# Fitting a minibinder to a Fusobacterium OmpH protein

How can a small protein cover oily side chains when charged ones lie right beside them? Burying hydrocarbon is favorable, but taking water from a charge is costly unless a partner replaces it. This is the problem posed by a mostly helical site on our target, an OmpH family outer membrane protein from Fusobacterium, shown here as what may be a single domain.

Target sequence: MKKLLLTCFFILSASSFSNSEKIILVDYSYILDNYYKTKSYNKTLHNLKDKLEKKYNIDFNDKSKGENKEKALKTYNAVRTKFTNEITMDIDIAIAFTGQTEKYDLILDKEVFHYGKSKDISKSILKFLNEVYFRELTIKKEKILKSDLLPLT

The starting binder has 65 residues and three helices: MTREEVLEEARKLKEEYKKNKKNAKGSKEKKEATKAALDAIAKLMASSYPDFSTPDEVIKIALED

Co-folded model of the target and the binder:
């Protein structure tokens, strides 16, 4: 009787311990806020909003609804989702390349860090991303210059 | 490419980088290995977004109807 209860306790404890062993902390909000691509894409999204408002003769802040506003919002949100997916994929690529585990927690405040000993790789990932971003920009610019839209059409 | 295929490619690039860095004979070759890895990851990132290469191209298509 007593020995059986102790065995169950050890099994439960081992399971809990195993679940928490390989958590690496990644603060996605910190990375998003400081990644150069996010800053550039947010500026582009603001420009898109202004162009959609002019194209459809609408105001996104207006509470009224209409076919034109619904179409403009659908277009804006589709682009915003594509940009967010790209940036999230960039972060995941950076984590995969650095050899960190695929386990991450999104950390938005210090309550998760109040224990203090977890490995936080967010600054290393950000530095990598910002350095890679300039190389990516060069690649994309060269791709545009080599496209079928070159000036000698 | 799927998300998992992209991430597997990133892990392959990590192993290639580690191998090149281990085999580098001096500081110059170590810097070249790092540059090659950063360029390869940048290329992977530039190609992982389907259909569009730049935010300006995405905006252009979005405005065309």
């Amino acid at each position: 009787m007593k020995k059986l209860l102790l065995t169950c306790f050890f099994i439960l404890s081992a399971s809990s311990f195993s679940n928490s062993e390989k958590i690496i902390l990644v603060d996605y909000s910190y990375i998003l806020d400081n990644y150069y691509k996010t800053k550039s894409y947010n500026k582009t999204l603001h420009n898109l909003k202004d162009k959609l408002e002019k194209k459809y003769n609408i105001d996104f802040n207006d509470k009224s609804k209409g076919e034109n506003k619904e179409k403009a919002l659908k277009t804006y949100n589709a682009v915003r989702t594509k940009f967010t997916n790209e940036i999230t994929m960039d972060i995941d690529i950076a984590i995969a390349f650095t050899g960190q585990t695929e386990k991450y927690d999104l950390i938005l405040d210090k309550e998760v860090f109040h224990y203090g000993k977890s490995k936080d790789i967010s600054k290393s990932i950000l530095k990598f991303l910002n350095e890679v971003y300039f190389r990516e920009l060069t690649i994309k610019k060269e791709k545009i210059l080599k496209s079928d839209l070159l000036p000698l059409t | 490419m799927t998300r998992e295929e992209v991430l597997e490619e990133a892990r392959k690039l990590k192993e290639e980088y580690k191998k090149n860095k281990k085999n580098a004979k001096g500081s110059k070759e170590k810097k070249e290995a790092t540059k090659a890895a950063l360029d390869a990851i940048a290329k992977l990132m530039a190609s992982s977004y389907p259909d569009f290469s730049t935010p300006d191209e995405v905006i252009k298509i979005a405005l065309e109807d």

All structures and binding effects here are computed estimates that only experiments could confirm. Each mutant is compared with the parent sequence, meaning the best design so far, and mutation positions always refer to the binder.

## 1. Positions 46 and 57

Problem: Is A to S at position 46, with E to D at position 57, a gain or a loss for binding?

Solution: A predicted loss. In helix 2, A46 rests against target K140, whereas serine leans on target E136. Position 57, in helix 3, has no lasting contact either way. Both replacements favor helices less, which may contribute.

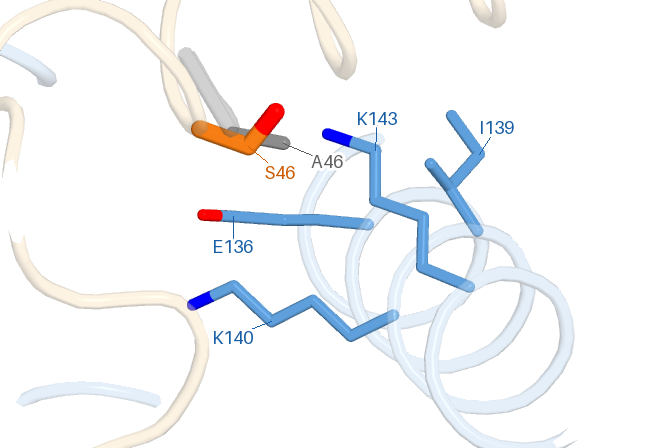
A to S at position 46 near target E136, I139 and K140, with the old side chain gray, the new one orange and target residues blue. Here and below, any dashes link polar atoms that lie close in one sampled model; a bond that most other predictions lack is treated as absent in the text.

## 2. Positions 38 and 52

Problem: Imagine L to K at position 38 and F to S at position 52. How would affinity compare?

Solution: Higher predicted affinity, so this becomes the parent sequence. In helix 2, L38 lies against target F128 and R135. Lysine lays its chain along target E131, V132 and R135 and forms a salt bridge with E131, plausibly offsetting R135's nearby positive charge. Loop residue 52 gives up target K82, which binder V58 now contacts. Either mutation could be responsible.

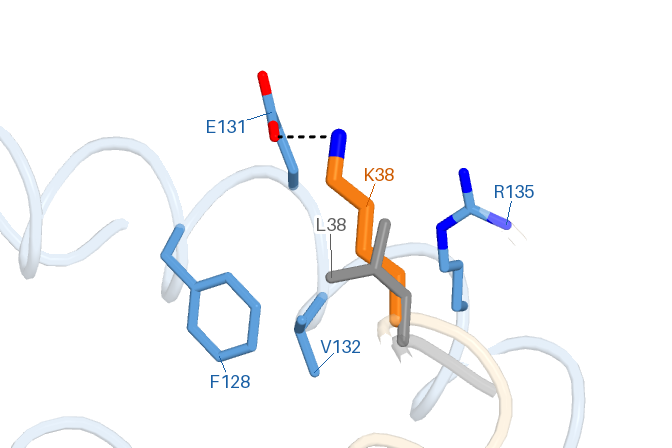
L to K at position 38 among target F128, E131, V132 and R135.

## 3. Positions 3 and 13

Problem: How would R to V at position 3 and L to W at position 13 change the interaction?

Solution: It is predicted to weaken greatly. In the parent's helix 1, R3 touches target M89 and pairs with target D92, while L13 meets target F97. Valine cannot form that salt bridge, and tryptophan may be too bulky, but the mutant cannot be placed reliably enough to tell.

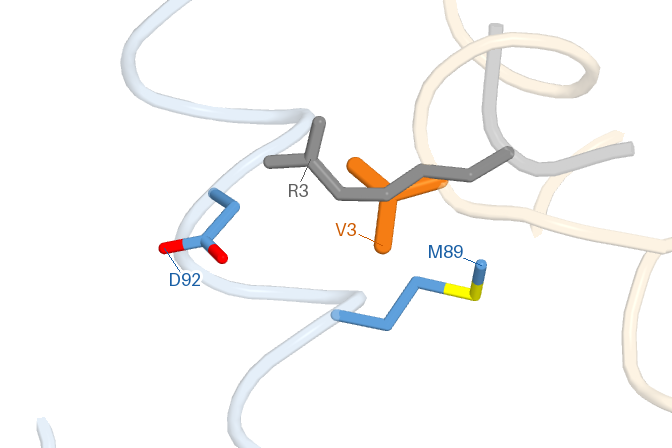
R to V at position 3 beside target M89 and D92.

## 4. Positions 7 and 39

Problem: Does binding gain or lose from L to W at position 7 and D to Q at position 39?

Solution: It loses heavily in the prediction. Tryptophan in helix 1 trades leucine's contacts with target D92 and I93 for target A96. Neutral glutamine in helix 2 still touches target R135 but forfeits aspartate's salt bridge. The binder shifts, perhaps to accommodate the large ring.

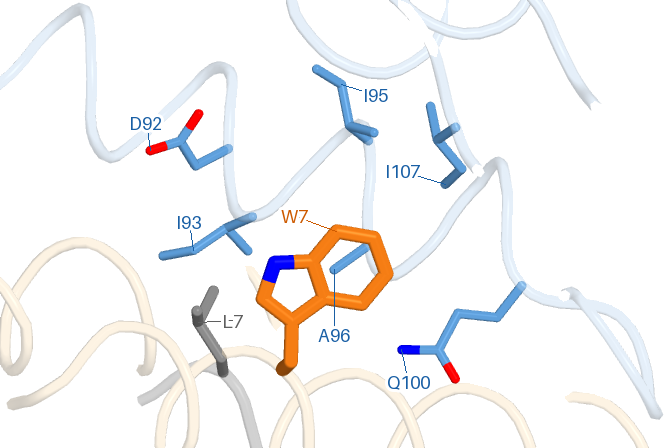
L to W at position 7 near target D92, I93 and A96.

## 5. Positions 44 and 46

Problem: Suppose helix 2 carries L to M at position 44 and A to Y at position 46. What happens to affinity?

Solution: Predicted affinity falls sharply. Methionine keeps leucine's contact with target I93, and tyrosine adds target K143 to alanine's I139 and K140. However, binder M45, E57 and V58 each lose a contact, suggesting a disturbed fit nearby.

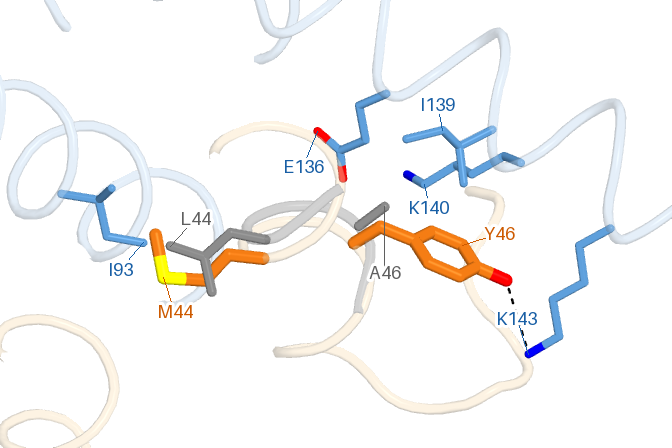
L to M at position 44 and A to Y at position 46, with target I93, I139, K140 and K143.

## 6. Positions 13 and 44

Problem: What would L to F at position 13 and L to I at position 44 do to the interaction?

Solution: They are expected to weaken it greatly. The leucines sit against target F97 and I93, respectively, and their replacements only graze those partners. All are hydrophobic, so shape is the likely difficulty.

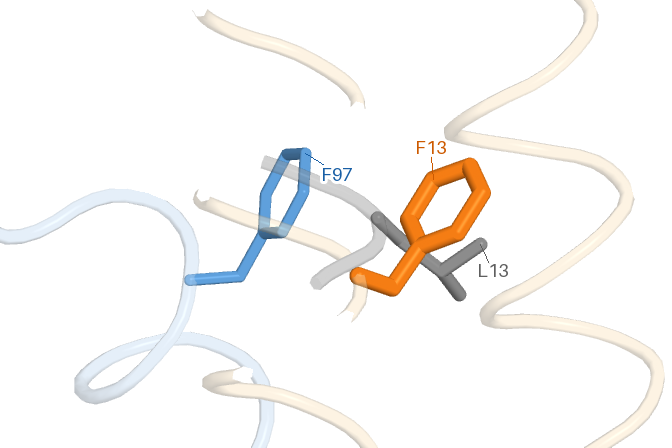
L to F at position 13 beside target F97.

## 7. Positions 45 and 46

Problem: Would you call M to L at position 45, with A to V at position 46, a gain or a loss?

Solution: A large predicted loss. From helix 2, M45 reaches target D90, I93 and E136, while leucine retains only E136. Valine adds E136 to alanine's contacts, but helix 1 loses several of its own. Methionine's long, flexible chain may reach where a branched one cannot.

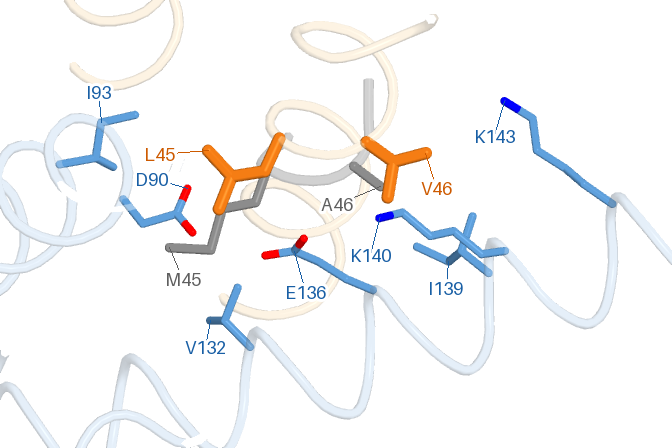
M to L at position 45 and A to V at position 46, with target D90, I93, E136, I139 and K140.

## 8. Positions 38 and 65

Problem: Picture K to R at position 38 and D to N at position 65. How would affinity compare?

Solution: Predicted affinity is comparable, and the parent sequence stays. Arginine, also long and positive, preserves the salt bridge with target E131 and the contact with V132, though it leaves R135. The binder's terminal residue only brushes target K55, charged or not.

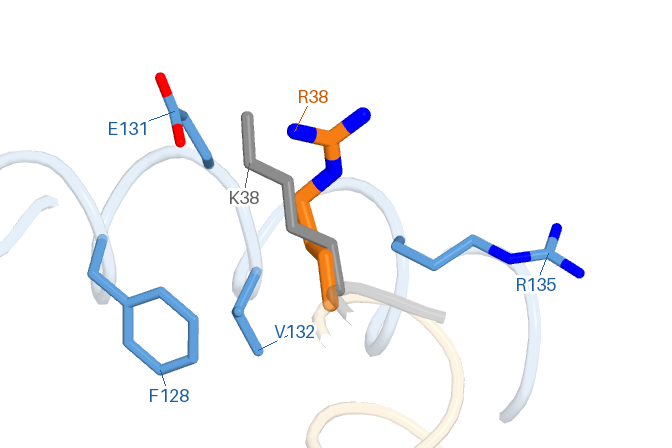
K to R at position 38 near target E131, V132 and R135.

## 9. Positions 38 and 46

Problem: How would K to L at position 38 and A to I at position 46 alter the interaction?

Solution: Hardly at all in the prediction, so neither is kept. Leucine loses the salt bridge but lies against target F128 and E131. Isoleucine adds target E136 to I139 and K140. The effects may cancel, or the salt bridge may matter little. Position 46 can evidently hold more than alanine.

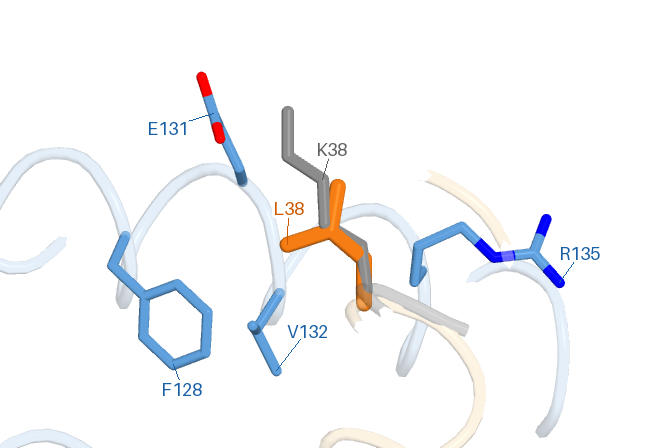
K to L at position 38 near target F128 and E131.

## 10. Positions 7 and 38

Problem: Is L to F at position 7, with K to P at position 38, a gain or a loss?

Solution: A severe predicted loss. Phenylalanine keeps target D92 and I93 and adds A96. Proline touches target F128, E131 and R135 without a salt bridge. Because proline lacks a backbone NH, it may distort helix 2, though this is also another unfavorable mutant with a ring at position 7.

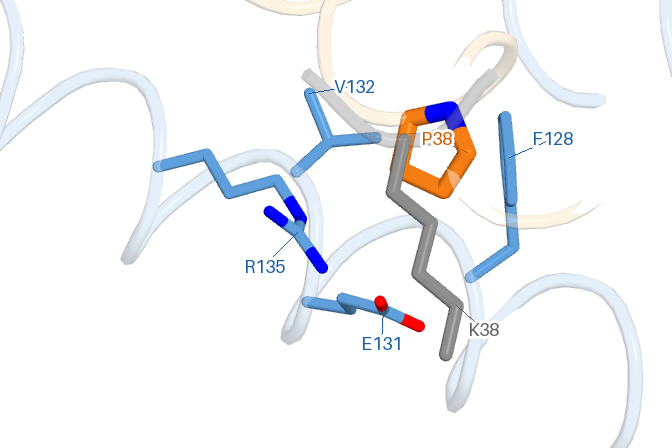
K to P at position 38 near target F128, E131 and R135.

## 11. Positions 44 and 49

Problem: Imagine L to A at position 44 and Y to W at position 49. Where would affinity stand?

Solution: Far lower, as modelled. Alanine no longer reaches target I93, and binder I41 loses that contact too. In the loop, tryptophan adds target E86 to tyrosine's M89, which seems poor compensation for uncovering a hydrophobic patch.

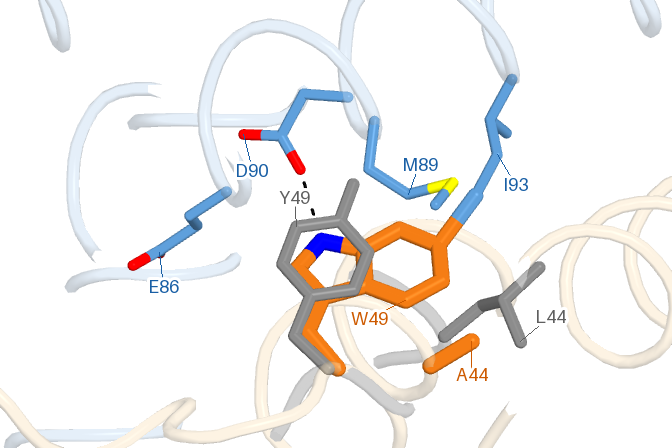
L to A at position 44 and Y to W at position 49, with target E86, M89 and I93.

## 12. Positions 11, 45, 51 and 62

Problem: How would R to H at position 11, M to Y at position 45, D to N at position 51 and A to V at position 62 change the interaction?

Solution: They are predicted to weaken it markedly. Helix 1 loses R11's salt bridge with target E102, and loop residue 51 loses its own with target K82. Tyrosine keeps methionine's partners and hydrogen bonds to the backbone of target D90. Valine in helix 3 presses closer to target T75 and V79. Lost charge pairs or added bulk could each be at fault.

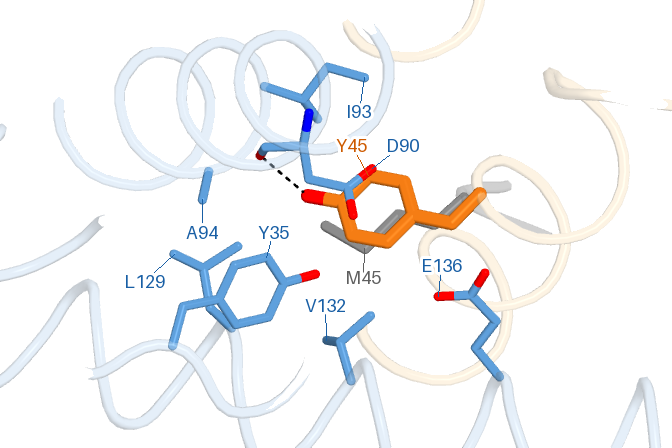
M to Y at position 45 among target D90, I93, V132 and E136.

## 13. Positions 43 and 51

Problem: Does binding gain or lose from K to L at position 43 and D to E at position 51?

Solution: Seemingly neither; the prediction is a wash, and the parent sequence stays. Leucine in helix 2 settles on target I139, which lysine only skims, while glutamate drops the salt bridge with target K82. A hydrophobic gain may balance an electrostatic loss.

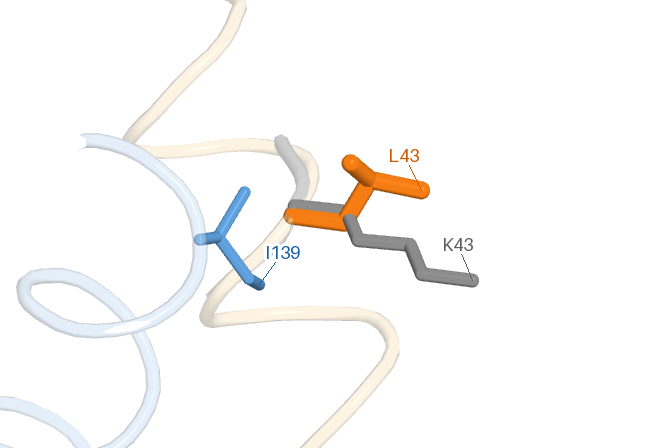
K to L at position 43 beside target I139.

## 14. Positions 14, 15, 18 and 59

Problem: Consider K to A at position 14, E to D at position 15, K to L at position 18 and I to V at position 59. How would affinity compare?

Solution: Predicted affinity is higher, and all four enter the parent sequence. In helix 1, alanine gives up lysine's hydrogen bond to the backbone of target G99 but keeps F97 and adds Q100. Positions 15 and 18, previously unengaged, now contribute: D15 hydrogen bonds to target Q100, and L18 meets target T101. In helix 3, valine keeps target L48 but leaves T44. Helix 1 plausibly seats better, though no mutation is isolated.

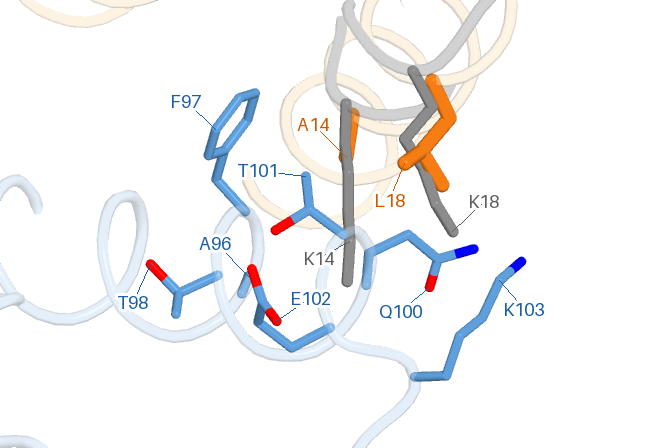
K to A at position 14 and K to L at position 18, near target F97, Q100 and T101.

## 15. Positions 10 and 62

Problem: What would A to L at position 10 and A to V at position 62 do to the interaction?

Solution: They are expected to weaken it. Both alanines touch the target only lightly. Leucine in helix 1 presses on target I93 and F97, while valine moves from target T75 and V79 to T44, L48 and K51. The binder shifts, pulling its R3 off target M89 and D92, so there may be little spare room.

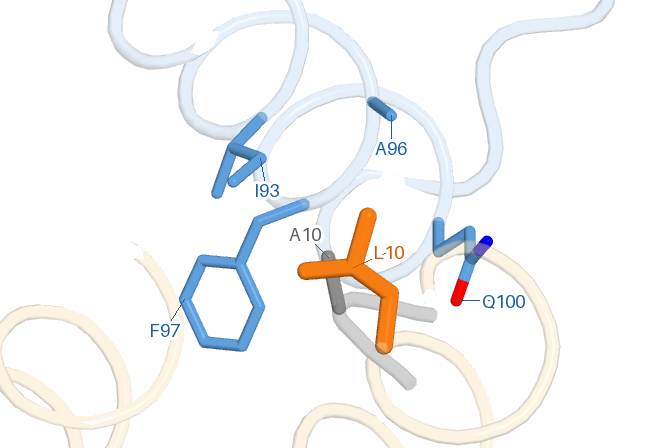
A to L at position 10 near target I93, A96 and F97.

## 16. Positions 6 and 56

Problem: Is V to T at position 6, with D to E at position 56, a gain or a loss?

Solution: Neither, by prediction, so both are set aside. Threonine resembles valine in shape and keeps helix 1 against target M89 and I93. Position 56, in helix 3, goes from no stable contact to merely grazing target T44.

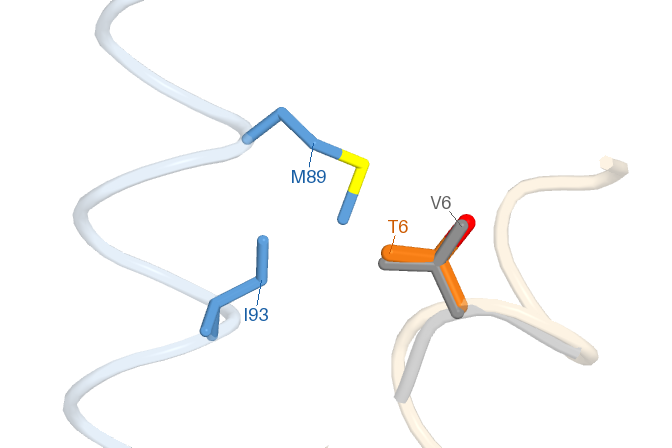
V to T at position 6 beside target M89 and I93.

## 17. Positions 13, 15, 51 and 65

Problem: Imagine L to V at position 13, D to Y at position 15, D to E at position 51 and D to A at position 65. How would affinity compare?

Solution: Computed affinity is roughly unchanged, and the parent sequence stays. Valine meets target F97 more firmly than leucine now does, and residue 65 still brushes target K55. Tyrosine loses the hydrogen bond to target Q100, and glutamate the salt bridge with target K82, so neither link appears essential.

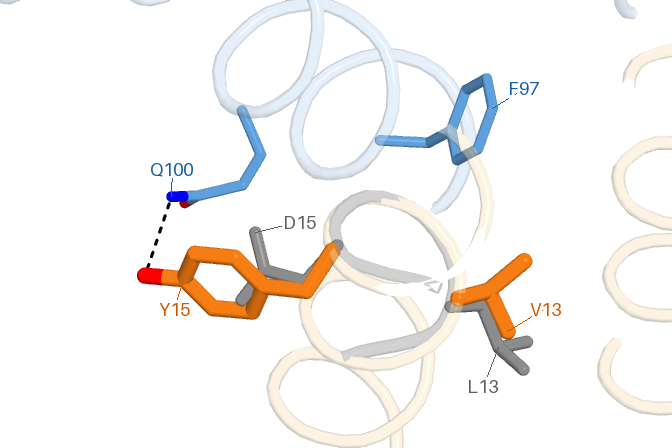
L to V at position 13 and D to Y at position 15, with target F97 and Q100.

## 18. Positions 13, 14, 44 and 49

Problem: How would L to F at position 13, A to V at position 14, L to Y at position 44 and Y to R at position 49 change the interaction?

Solution: It is predicted to weaken greatly. Phenylalanine leans more on target F97, valine adds target T101, and tyrosine keeps target I93. Arginine pairs with target D90 but approaches the target's positive K37, and it abandons Y49's packing on target E86 and M89 and its backbone hydrogen bonds. Crowding and charge repulsion are both plausible causes.

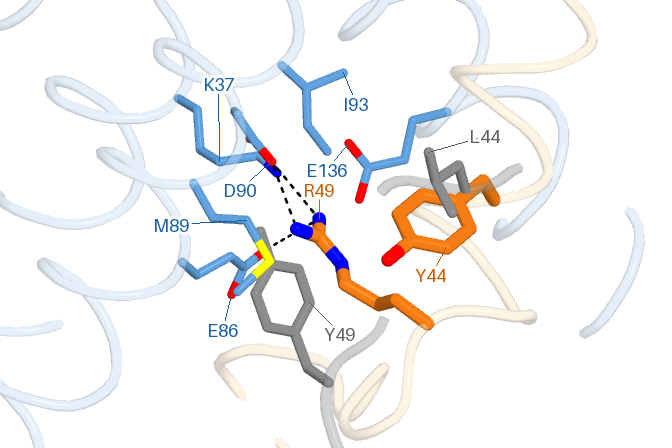
L to Y at position 44 and Y to R at position 49 near target K37, M89, D90 and I93, with the old binder overlaid on the new pose.

## What this target wants

The best design combines the mutations of mutants 2 and 14. It is predicted to bind better than the start, with a confidently modelled interface.

Final sequence: MTREEVLEEARKLADEYLKNKKNAKGSKEKKEATKAAKDAIAKLMASSYPDSSTPDEVVKIALED

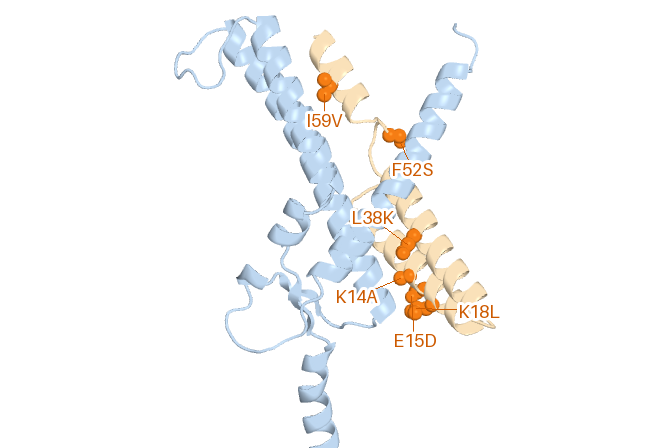
The final complex, with the target pale blue, the binder pale orange and side chains that differ from the start as orange spheres.

Since mutations always come in groups, single-position preferences are inferences. The predictions favor closely fitted nonpolar side chains around target I93 and F97: binder L7, I41, L44 and M45, with small alanines at 10 and 14. Every mutant that replaces L44 or M45 fares much worse. They also favor binder Y49, which offers both a ring and a hydroxyl to the target's E86, M89 and D90. Binder P55, V58, V59 and L63 cover the nonpolar stretch around target L48 and F83.

Around these patches, the favored design matches charges, pairing binder R3, K38 and D39 with target D92, E131 and R135, respectively. Position 38 also accepts arginine or leucine in the combinations tried, and positions 15, 51, 56 and 65 appear forgiving. The predictions argue against aromatic rings at 7 and 13, proline at 38 and valine at 62, and against assuming that more contact means a better fit.